A phenylalanine on one of the target's helices is the most distinctive residue of this site, with a glycine one turn to either side leaving room around its ring. The target is a response regulatory domain-containing protein from Thermaceae, and the design is an 85-residue minibinder with two helices.

Target: MPRILVIDDDPGVVNFLRRGLSLEGFEVWTATEGLAGLEVFEQVEPHLVILDRRLVGMGGLEVLERLRAAHPQVPVVLLSGSDPKPGEQVNPDVTYLVKPVNFDILISTIRSLLQGRGSNAT

Starting binder: SKKIEKILKLLRKLMKIAQKIFQKIMKAFKKLEKKKKKDKKKGDKRKKKKDEKKREKLKKIYEKLDKAFDKMFDSLEKMKKEAMQ

Backbone model:
Amino acid sequence: MPRILVIDDDPGVVNFLRRGLSLEGFEVWTATEGLAGLEVFEQVEPHLVILDRRLVGMGGLEVLERLRAAHPQVPVVLLSGSDPKPGEQVNPDVTYLVKPVNFDILISTIRSLLQGRGSNAT
Amino acid sequence: SKKIEKILKLLRKLMKIAQKIFQKIMKAFKKLEKKKKKDKKKGDKRKKKKDEKKREKLKKIYEKLDKAFDKMFDSLEKMKKEAMQ
Repeated sequence: MPRILVIDDDPGVVNFLRRGLSLEGFEVWTATEGLAGLEVFEQVEPHLVILDRRLVGMGGLEVLERLRAAHPQVPVVLLSGSDPKPGEQVNPDVTYLVKPVNFDILISTIRSLLQGRGSNAT
Repeated sequence: SKKIEKILKLLRKLMKIAQKIFQKIMKAFKKLEKKKKKDKKKGDKRKKKKDEKKREKLKKIYEKLDKAFDKMFDSLEKMKKEAMQ
């Protein structure tokens, strides 16, 4: 059962994503702060991280930097309130989704990233 | 199974509704938080009191919706658990 970590400081978002992803057959861990999310990552070793760009305290981009430094192979889906602006630096190793996130797209994105990772492992 | 596929279709509809409603409510909360921080203590007592009523009403709506969605998720989880048996 694939393990997903959701890091988002909105408790409503965290709750419905946790419950929705669990119904889709994933094991889900959640954190509402960036630093706590990194601690959960180390304990759980999730196969994929869903990360809100805007977090209170440690921002989502800083969390991403730390994940990439220690765990460069783990897929990350970054949630943003808006599309990247023209000329904004876009990390090619990150999948970006705009809020409000379409759940159908989120599920297909997660499954594609996890299957691509499994195929490469062989 | 076809039962599980129906449950997942219901889930996806529920997620669309939940995401839209909570996003609107959180946007409204953020507007009211900005106004509260800018309001003067003494000069705007009526406006401060009116805004606090709006804030309390919005909080009650959020809590009712959150509980309603939790019950709907509970039902879907139960249906899926039963369909897998």

All the structures and effects described here are computed from models of the interface, not measured.

That phenylalanine is the target's Phe16. At the start, the binder's first helix lays Met15, Gln19 and Phe22 against it. Further along, binder Leu11 rests on the target's Gly20, Leu23, Glu24 and Phe103, while binder Arg12 pairs with the target's Glu24 and Asp104. The second helix contributes Phe73, along with Asp70, Asp74 and Glu77, which gather around the target's Arg19. Every change below is to the binder, and the starting design is the first running best.

Predicted affinity for the Phe73Trp mutant goes down sharply. The original phenylalanine lies against the target's Phe16 and Arg19, whereas with tryptophan the binder cannot be placed reliably at all. The larger ring may simply not fit, though there is no trustworthy structure in which to check.

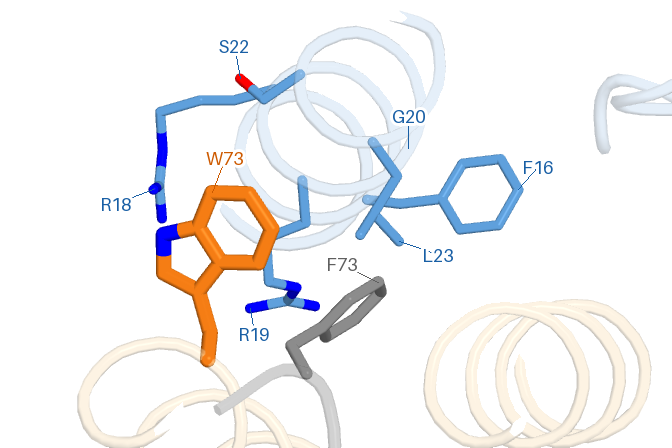
Phe73Trp near target Phe16, Arg19 and Leu23, with the old side chain gray, the new one orange and the target's residues blue. Here and below, any dashes link polar atoms that lie close in one sampled model; some don't hold up in repeat predictions, and the text doesn't count them.

After Arg12Phe, the binder is predicted to hold the target far more loosely than the running best does. Arg12 forms salt bridges with the target's Glu24 and Asp104, although it also sits near the like-charged Arg111. The mutant has no dependable placement. Presumably, losing the pairing with those acids costs much more than relieving any repulsion can repay.

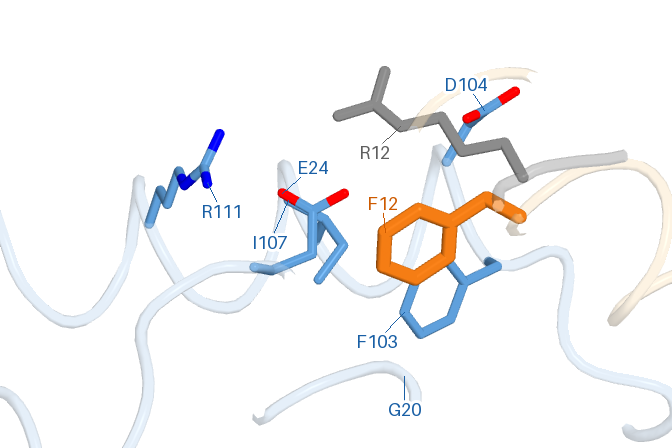
Arg12Phe, laid onto the earlier design's pose, with target Glu24, Asp104 and Arg111.

Phe22Arg is expected to improve binding. The old ring leans on the target's Phe16, while the arginine lies over Gly12, toward the loop carrying Asp10. Elsewhere, binder Phe69 comes onto Phe16 and Phe73 onto Gly20, though Tyr62 loses its hydrogen bond to the Gly12 backbone. I would infer that this edge of the site suits a polar residue, with another ring able to take over at Phe16. This mutant becomes the running best.

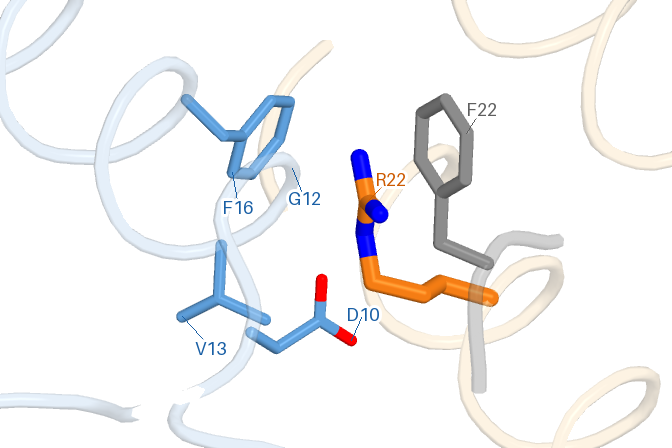
Phe22Arg beside target Asp10, Gly12, Val13 and Phe16.

Introduced into this binder, Gln19Phe is a predicted improvement. In the running best the glutamine rests only against the target's Phe16, but the phenylalanine reaches Val13, Phe16, Leu17 and Val101. These form a hydrophobic patch, which an aromatic ring should cover much better than an amide. Binder Arg22 also gains a salt bridge to Asp10 and contact with Phe16, while Tyr62 lets go of Asp10 and Phe73 leaves Gly20 and Leu23. The change is carried forward alongside Arg22.

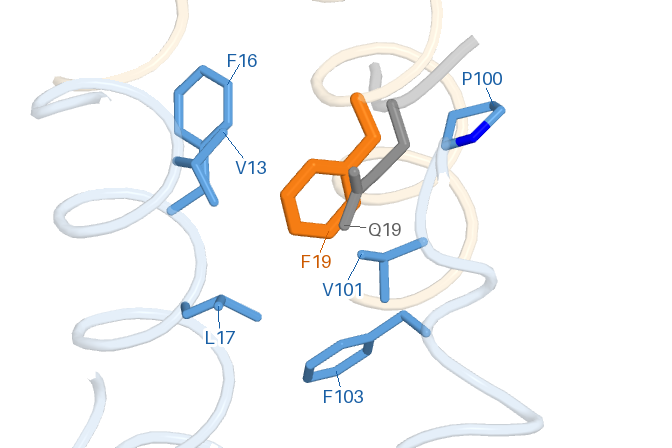
Gln19Phe among target Val13, Phe16, Leu17 and Val101.

Following Lys34Arg, the modelled complex shows essentially unchanged binding. Neither side chain makes a lasting contact with the target, and the positive charge is conserved, so there is little for the interface to notice. Lys34 stays.

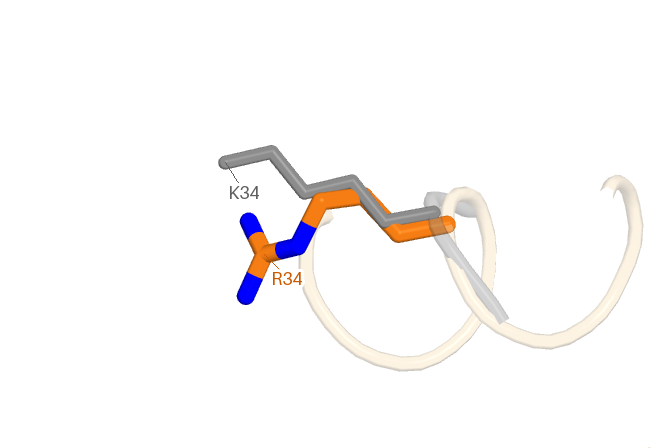
Lys34Arg, with no target residue close enough to draw.

For the Leu11Phe mutant, predicted affinity falls steeply. The leucine fits against the target's Gly20, Leu23, Glu24 and Phe103, and of these the phenylalanine keeps only Leu23. Binder Arg12 loses its salt bridge to Asp104 and its contact with Ile107, and Met15 comes off Gly20. Phe73 regains Gly20 and Leu23, evidently without compensating. The rigid ring seems too bulky for the leucine's seat, so the change is dropped.

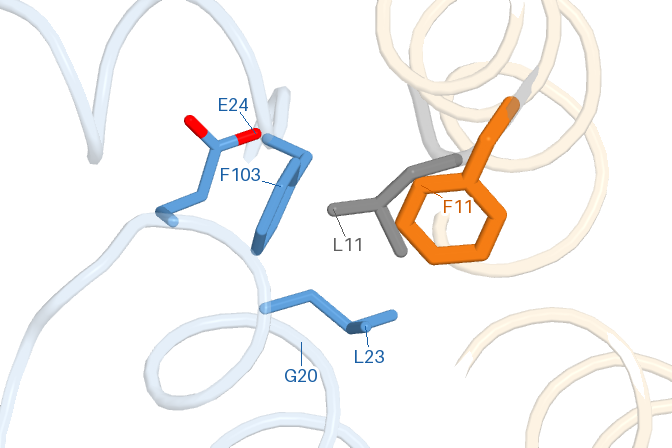
Leu11Phe with target Gly20, Leu23, Glu24 and Phe103.

With Lys20Met, the binder is expected to hold on about as tightly as the running best does. The lysine has no regular partner on the target, and the methionine only grazes Pro100. So marginal a hydrophobic contact apparently buys nothing, and the lysine is retained.

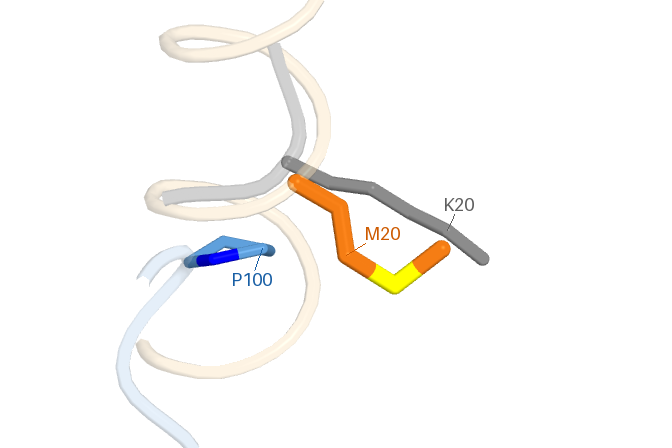
Lys20Met near target Pro100.

Phe69Leu impairs binding in the prediction. Both side chains reach the target's Phe16, but with leucine the binder's Phe19 loses touch with that ring, Met15 with Gly20, and Arg12 with Ile107. My reading is that Phe69, on the second helix, helps hold the packing around Phe16 in a way the smaller leucine cannot. Phe69 remains.

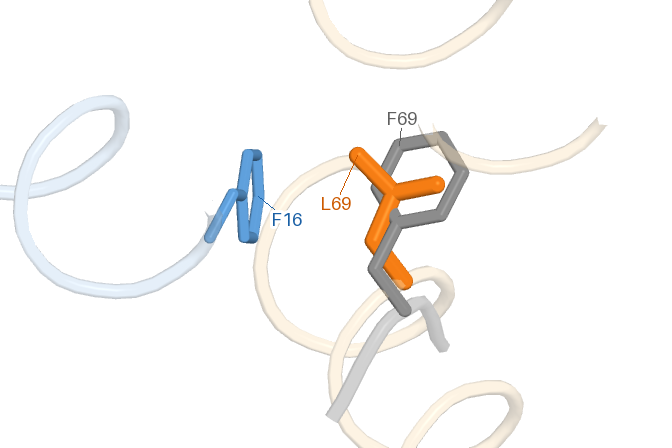
Phe69Leu beside target Phe16.

In this binder, Gln23Arg is computed to be a neutral change. The glutamine rests on the target's Pro100, and the arginine keeps that contact while adding a hydrogen bond to the backbone of Lys99. The extra bond may be offset by the cost of ordering a long side chain near another positive charge. The running best keeps its glutamine.

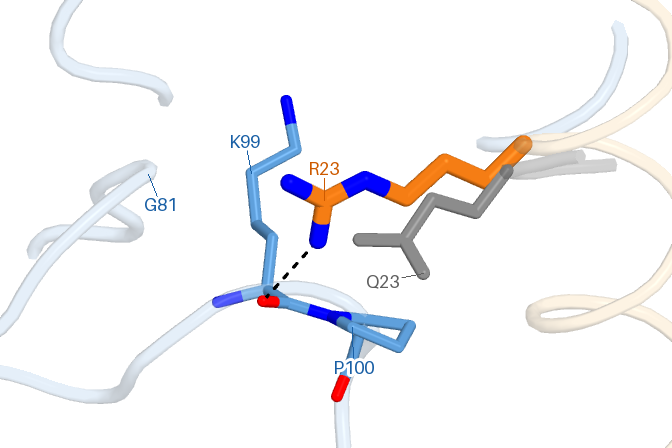
Gln23Arg with target Lys99 and Pro100.

Following Arg22Asn, the complex shows improved predicted binding. The arginine forms a salt bridge with the target's Asp10 and lies against Gly12 and Phe16. Asparagine keeps all these partners, now meeting Asp10 through a hydrogen bond, while binder Arg12 slips off Phe103 and Ile107. The contacts alone do not explain the gain. Perhaps a short amide satisfies Asp10 with less crowding and less flexibility to give up. The running best now carries Phe19 and Asn22.

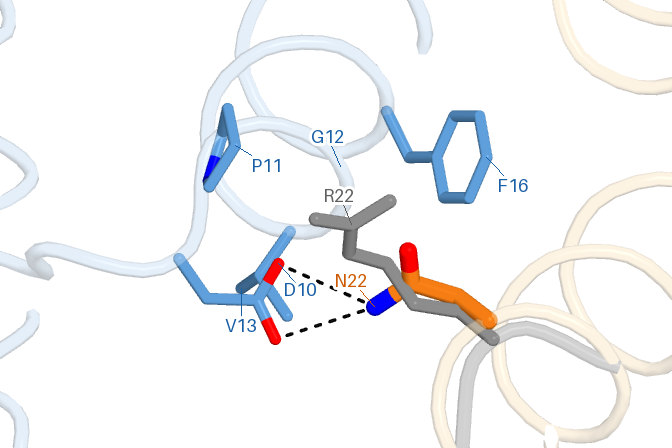
Arg22Asn with target Asp10, Gly12 and Phe16.

Predicted affinity for Phe73Trp, tried on this newer background, goes down a long way. The tryptophan abandons the target's Phe16 and Arg19 for Leu23, and the whole binder shifts. Its Leu8 leaves Glu24, and Leu11 leaves both Gly20 and Glu24. New contacts form, from binder Lys16 to Asp104, Phe19 to Phe103 and Gln23 to the Val101 backbone, but do not make up the loss. Both attempts suggest that tryptophan is too large here.

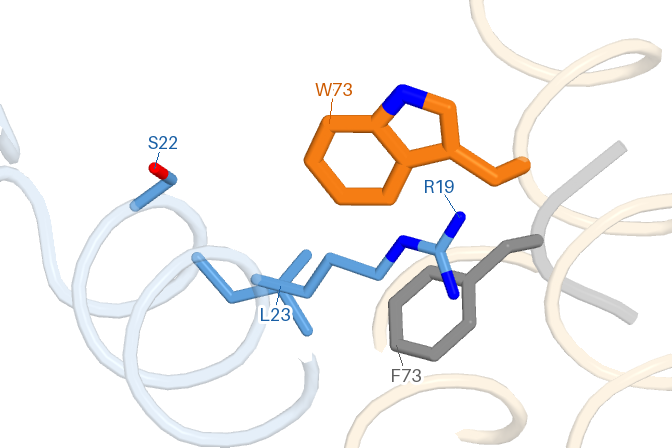
Phe73Trp, with the old binder laid onto the new pose, near target Arg19, Ser22 and Leu23.

After Lys34Arg on the same background, the binder's modelled grip is about as tight as that of the running best. Position 34 again stays clear of the target. Binder Arg12 is no longer close to the target's Arg111, but this brings no evident benefit, and the change is not kept.

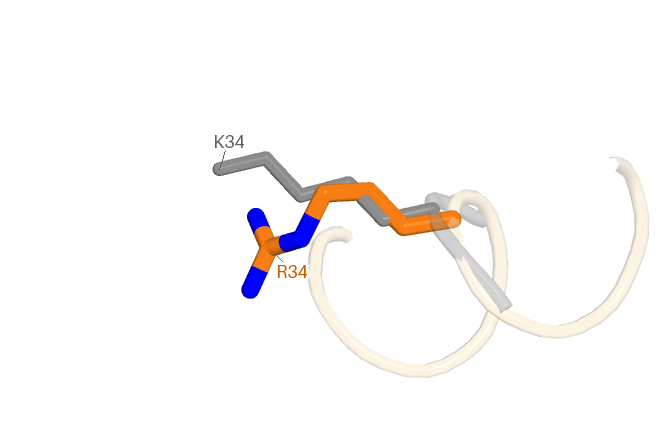
Lys34Arg, with no target residue near enough to be shown.

Met15Leu is predicted to impair binding severely. The methionine extends across the target's Phe16, Leu17, Gly20 and Phe103, and the leucine reaches all but Leu17. Binder Leu8 and Leu11 also come away from Glu24, and Leu11 from Gly20, while Lys16 finds Asp104 and Gln23 finds Val101. Leucine is just as hydrophobic, so the likely issue is shape: a slender, flexible chain can settle where a branched one cannot. Met15 stays.

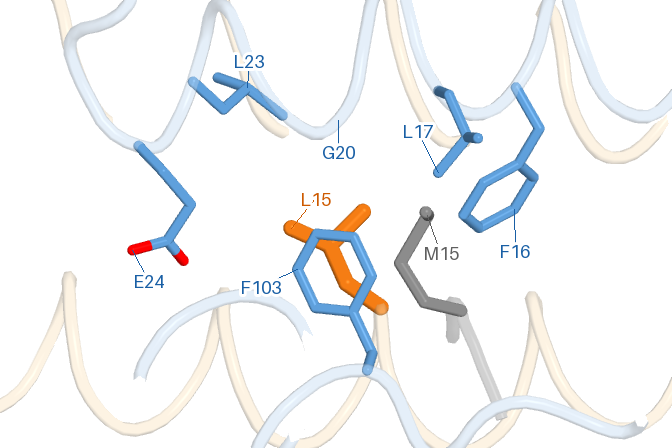
Met15Leu among target Phe16, Leu17, Gly20 and Phe103.

Introduced into the running best, Met26Val is a major setback for predicted binding. The methionine only brushes the target's Asp10, whereas the valine sits against it. Binder Lys30 now lies near the like-charged Lys99, and Lys16 and Gln23 pick up Asn102 and Val101, while Leu8 loses Glu24 and Leu11 loses Gly20 and Phe103. Valine offers a carboxylate no polar partner and is less at home in a helix, either of which might contribute. The methionine is kept.

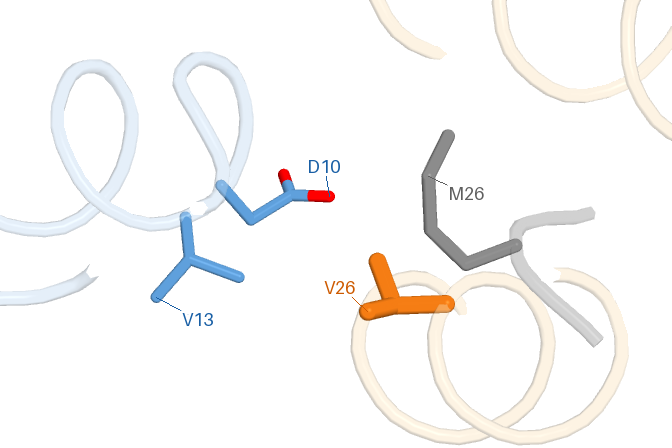
Met26Val near target Asp10 and Val13.

Following Met84Ala, the computed complex shows greatly impaired binding. Neither residue makes a persistent contact with the target, so local contacts cannot account for this. Yet binder Leu8 leaves Glu24 and Leu11 leaves Gly20 and Leu23, as Lys16 and Gln23 engage Asp104 and Val101. Met84 might support the binder's own fold, or the predicted placement may just be easily tipped. Much the same rearrangement follows the changes at positions 15, 26 and 73, so purely local explanations for those deserve some caution. Met84 is retained.

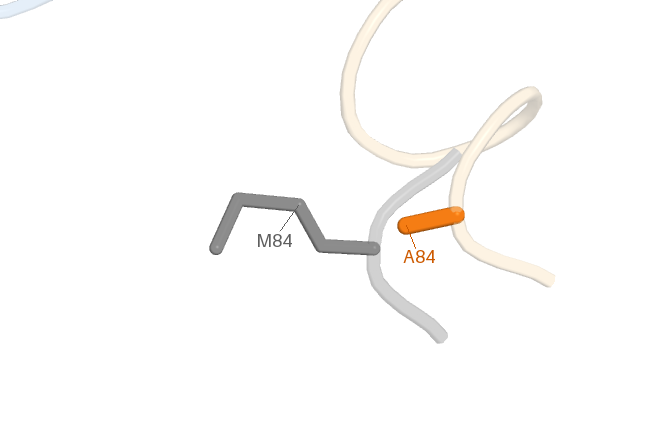
Met84Ala, with no target residue within drawing range.

The Ala18Asn mutant has much lower predicted affinity. Alanine and asparagine both touch the target's Phe16, but with asparagine, binder Phe19 loses Val13 and Phe16, and Met15 loses Gly20. On the second helix, Asp66 and Asp70 move against Phe16 and Phe73 against Leu23. The ring thus trades a hydrophobic neighbour for polar ones, probably because the amide crowds a space suited to a methyl group. Ala18 stays.

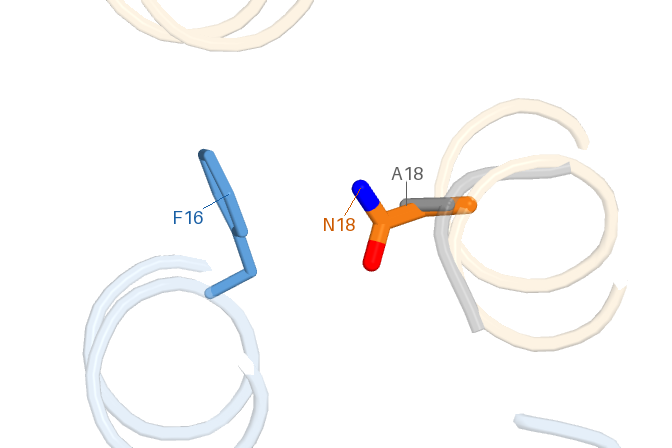
Ala18Asn beside target Phe16.

After Leu8Arg, the binder is predicted to hold on about as tightly as the running best. The leucine lies against the target's Glu24, and the arginine makes only glancing contact with it, forming no salt bridge. Binder Arg12 loses its own bridge to Glu24 but also moves away from Arg111, effects that may roughly cancel. The change is not carried forward.

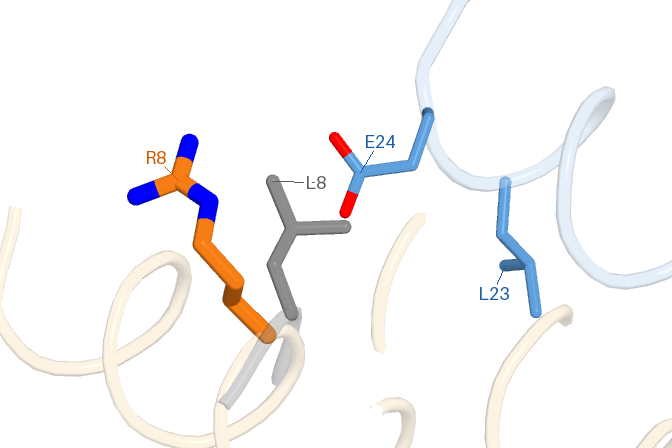
Leu8Arg near target Leu23 and Glu24.

Ala18Leu is expected to weaken binding greatly. Where the alanine touches the target's Phe16, the leucine makes no stable target contact. Binder Leu8 again leaves Glu24 and Leu11 leaves Gly20 and Leu23, while Lys16 pairs with Asp104 and Lys20 meets Pro100. Since a polar and a hydrophobic replacement both fare badly, size is the likelier constraint at position 18. The running best is unchanged.

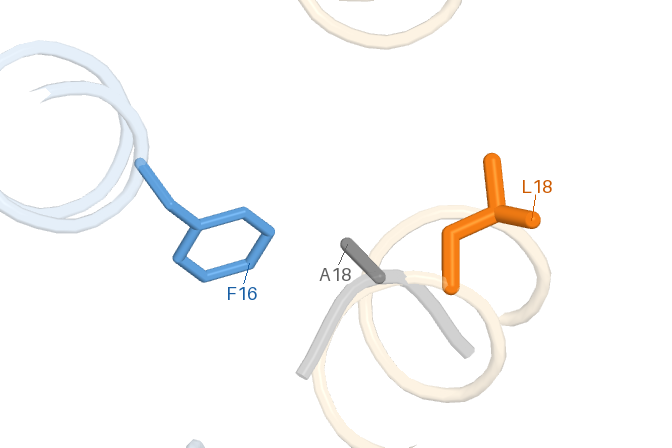
Ala18Leu near target Phe16.

The best design overall is the one reached with Arg22Asn, which differs from the start by Gln19Phe + Phe22Asn. It is predicted to bind far better than the starting design, and its interface is modelled with confidence.

Final binder: SKKIEKILKLLRKLMKIAFKINQKIMKAFKKLEKKKKKDKKKGDKRKKKKDEKKREKLKKIYEKLDKAFDKMFDSLEKMKKEAMQ

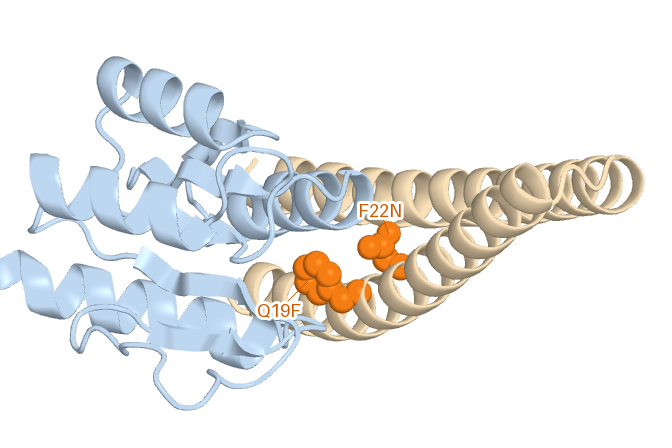
The whole final complex, with the target pale blue, the binder pale orange and the side chains that differ from the start as orange spheres.

What the predictions favor for this target is a closely fitted hydrophobic cover around its Phe16. That means an aromatic ring at binder position 19, spanning the target's Val13, Leu17 and Val101, with a slender methionine at 15, a small alanine at 18, and phenylalanines at 69 and 73. Leucine at 11 carries the contact on toward the target's Gly20, Leu23 and Phe103.

Around that core, the models favor polar partners. Position 22 does best with a short amide that can hydrogen-bond to the target's Asp10, and Arg12 complements Glu24 and Asp104. The binder's Asp70, Asp74 and Glu77 pair with the target's Arg19, and its Lys80 bonds to the Leu23 backbone, though none of these is tested by a change.

The predictions argue against extra bulk at binder positions 11, 18 and 73, leucine at 15 or 69, and an aromatic ring in place of the charge at 12. They also favor leaving Met26 and Met84 alone, for less clear reasons. The changes tried at 8, 20, 23 and 34 make little predicted difference, so the fit around Phe16 and the neighbouring Asp10 looks the better place to spend effort.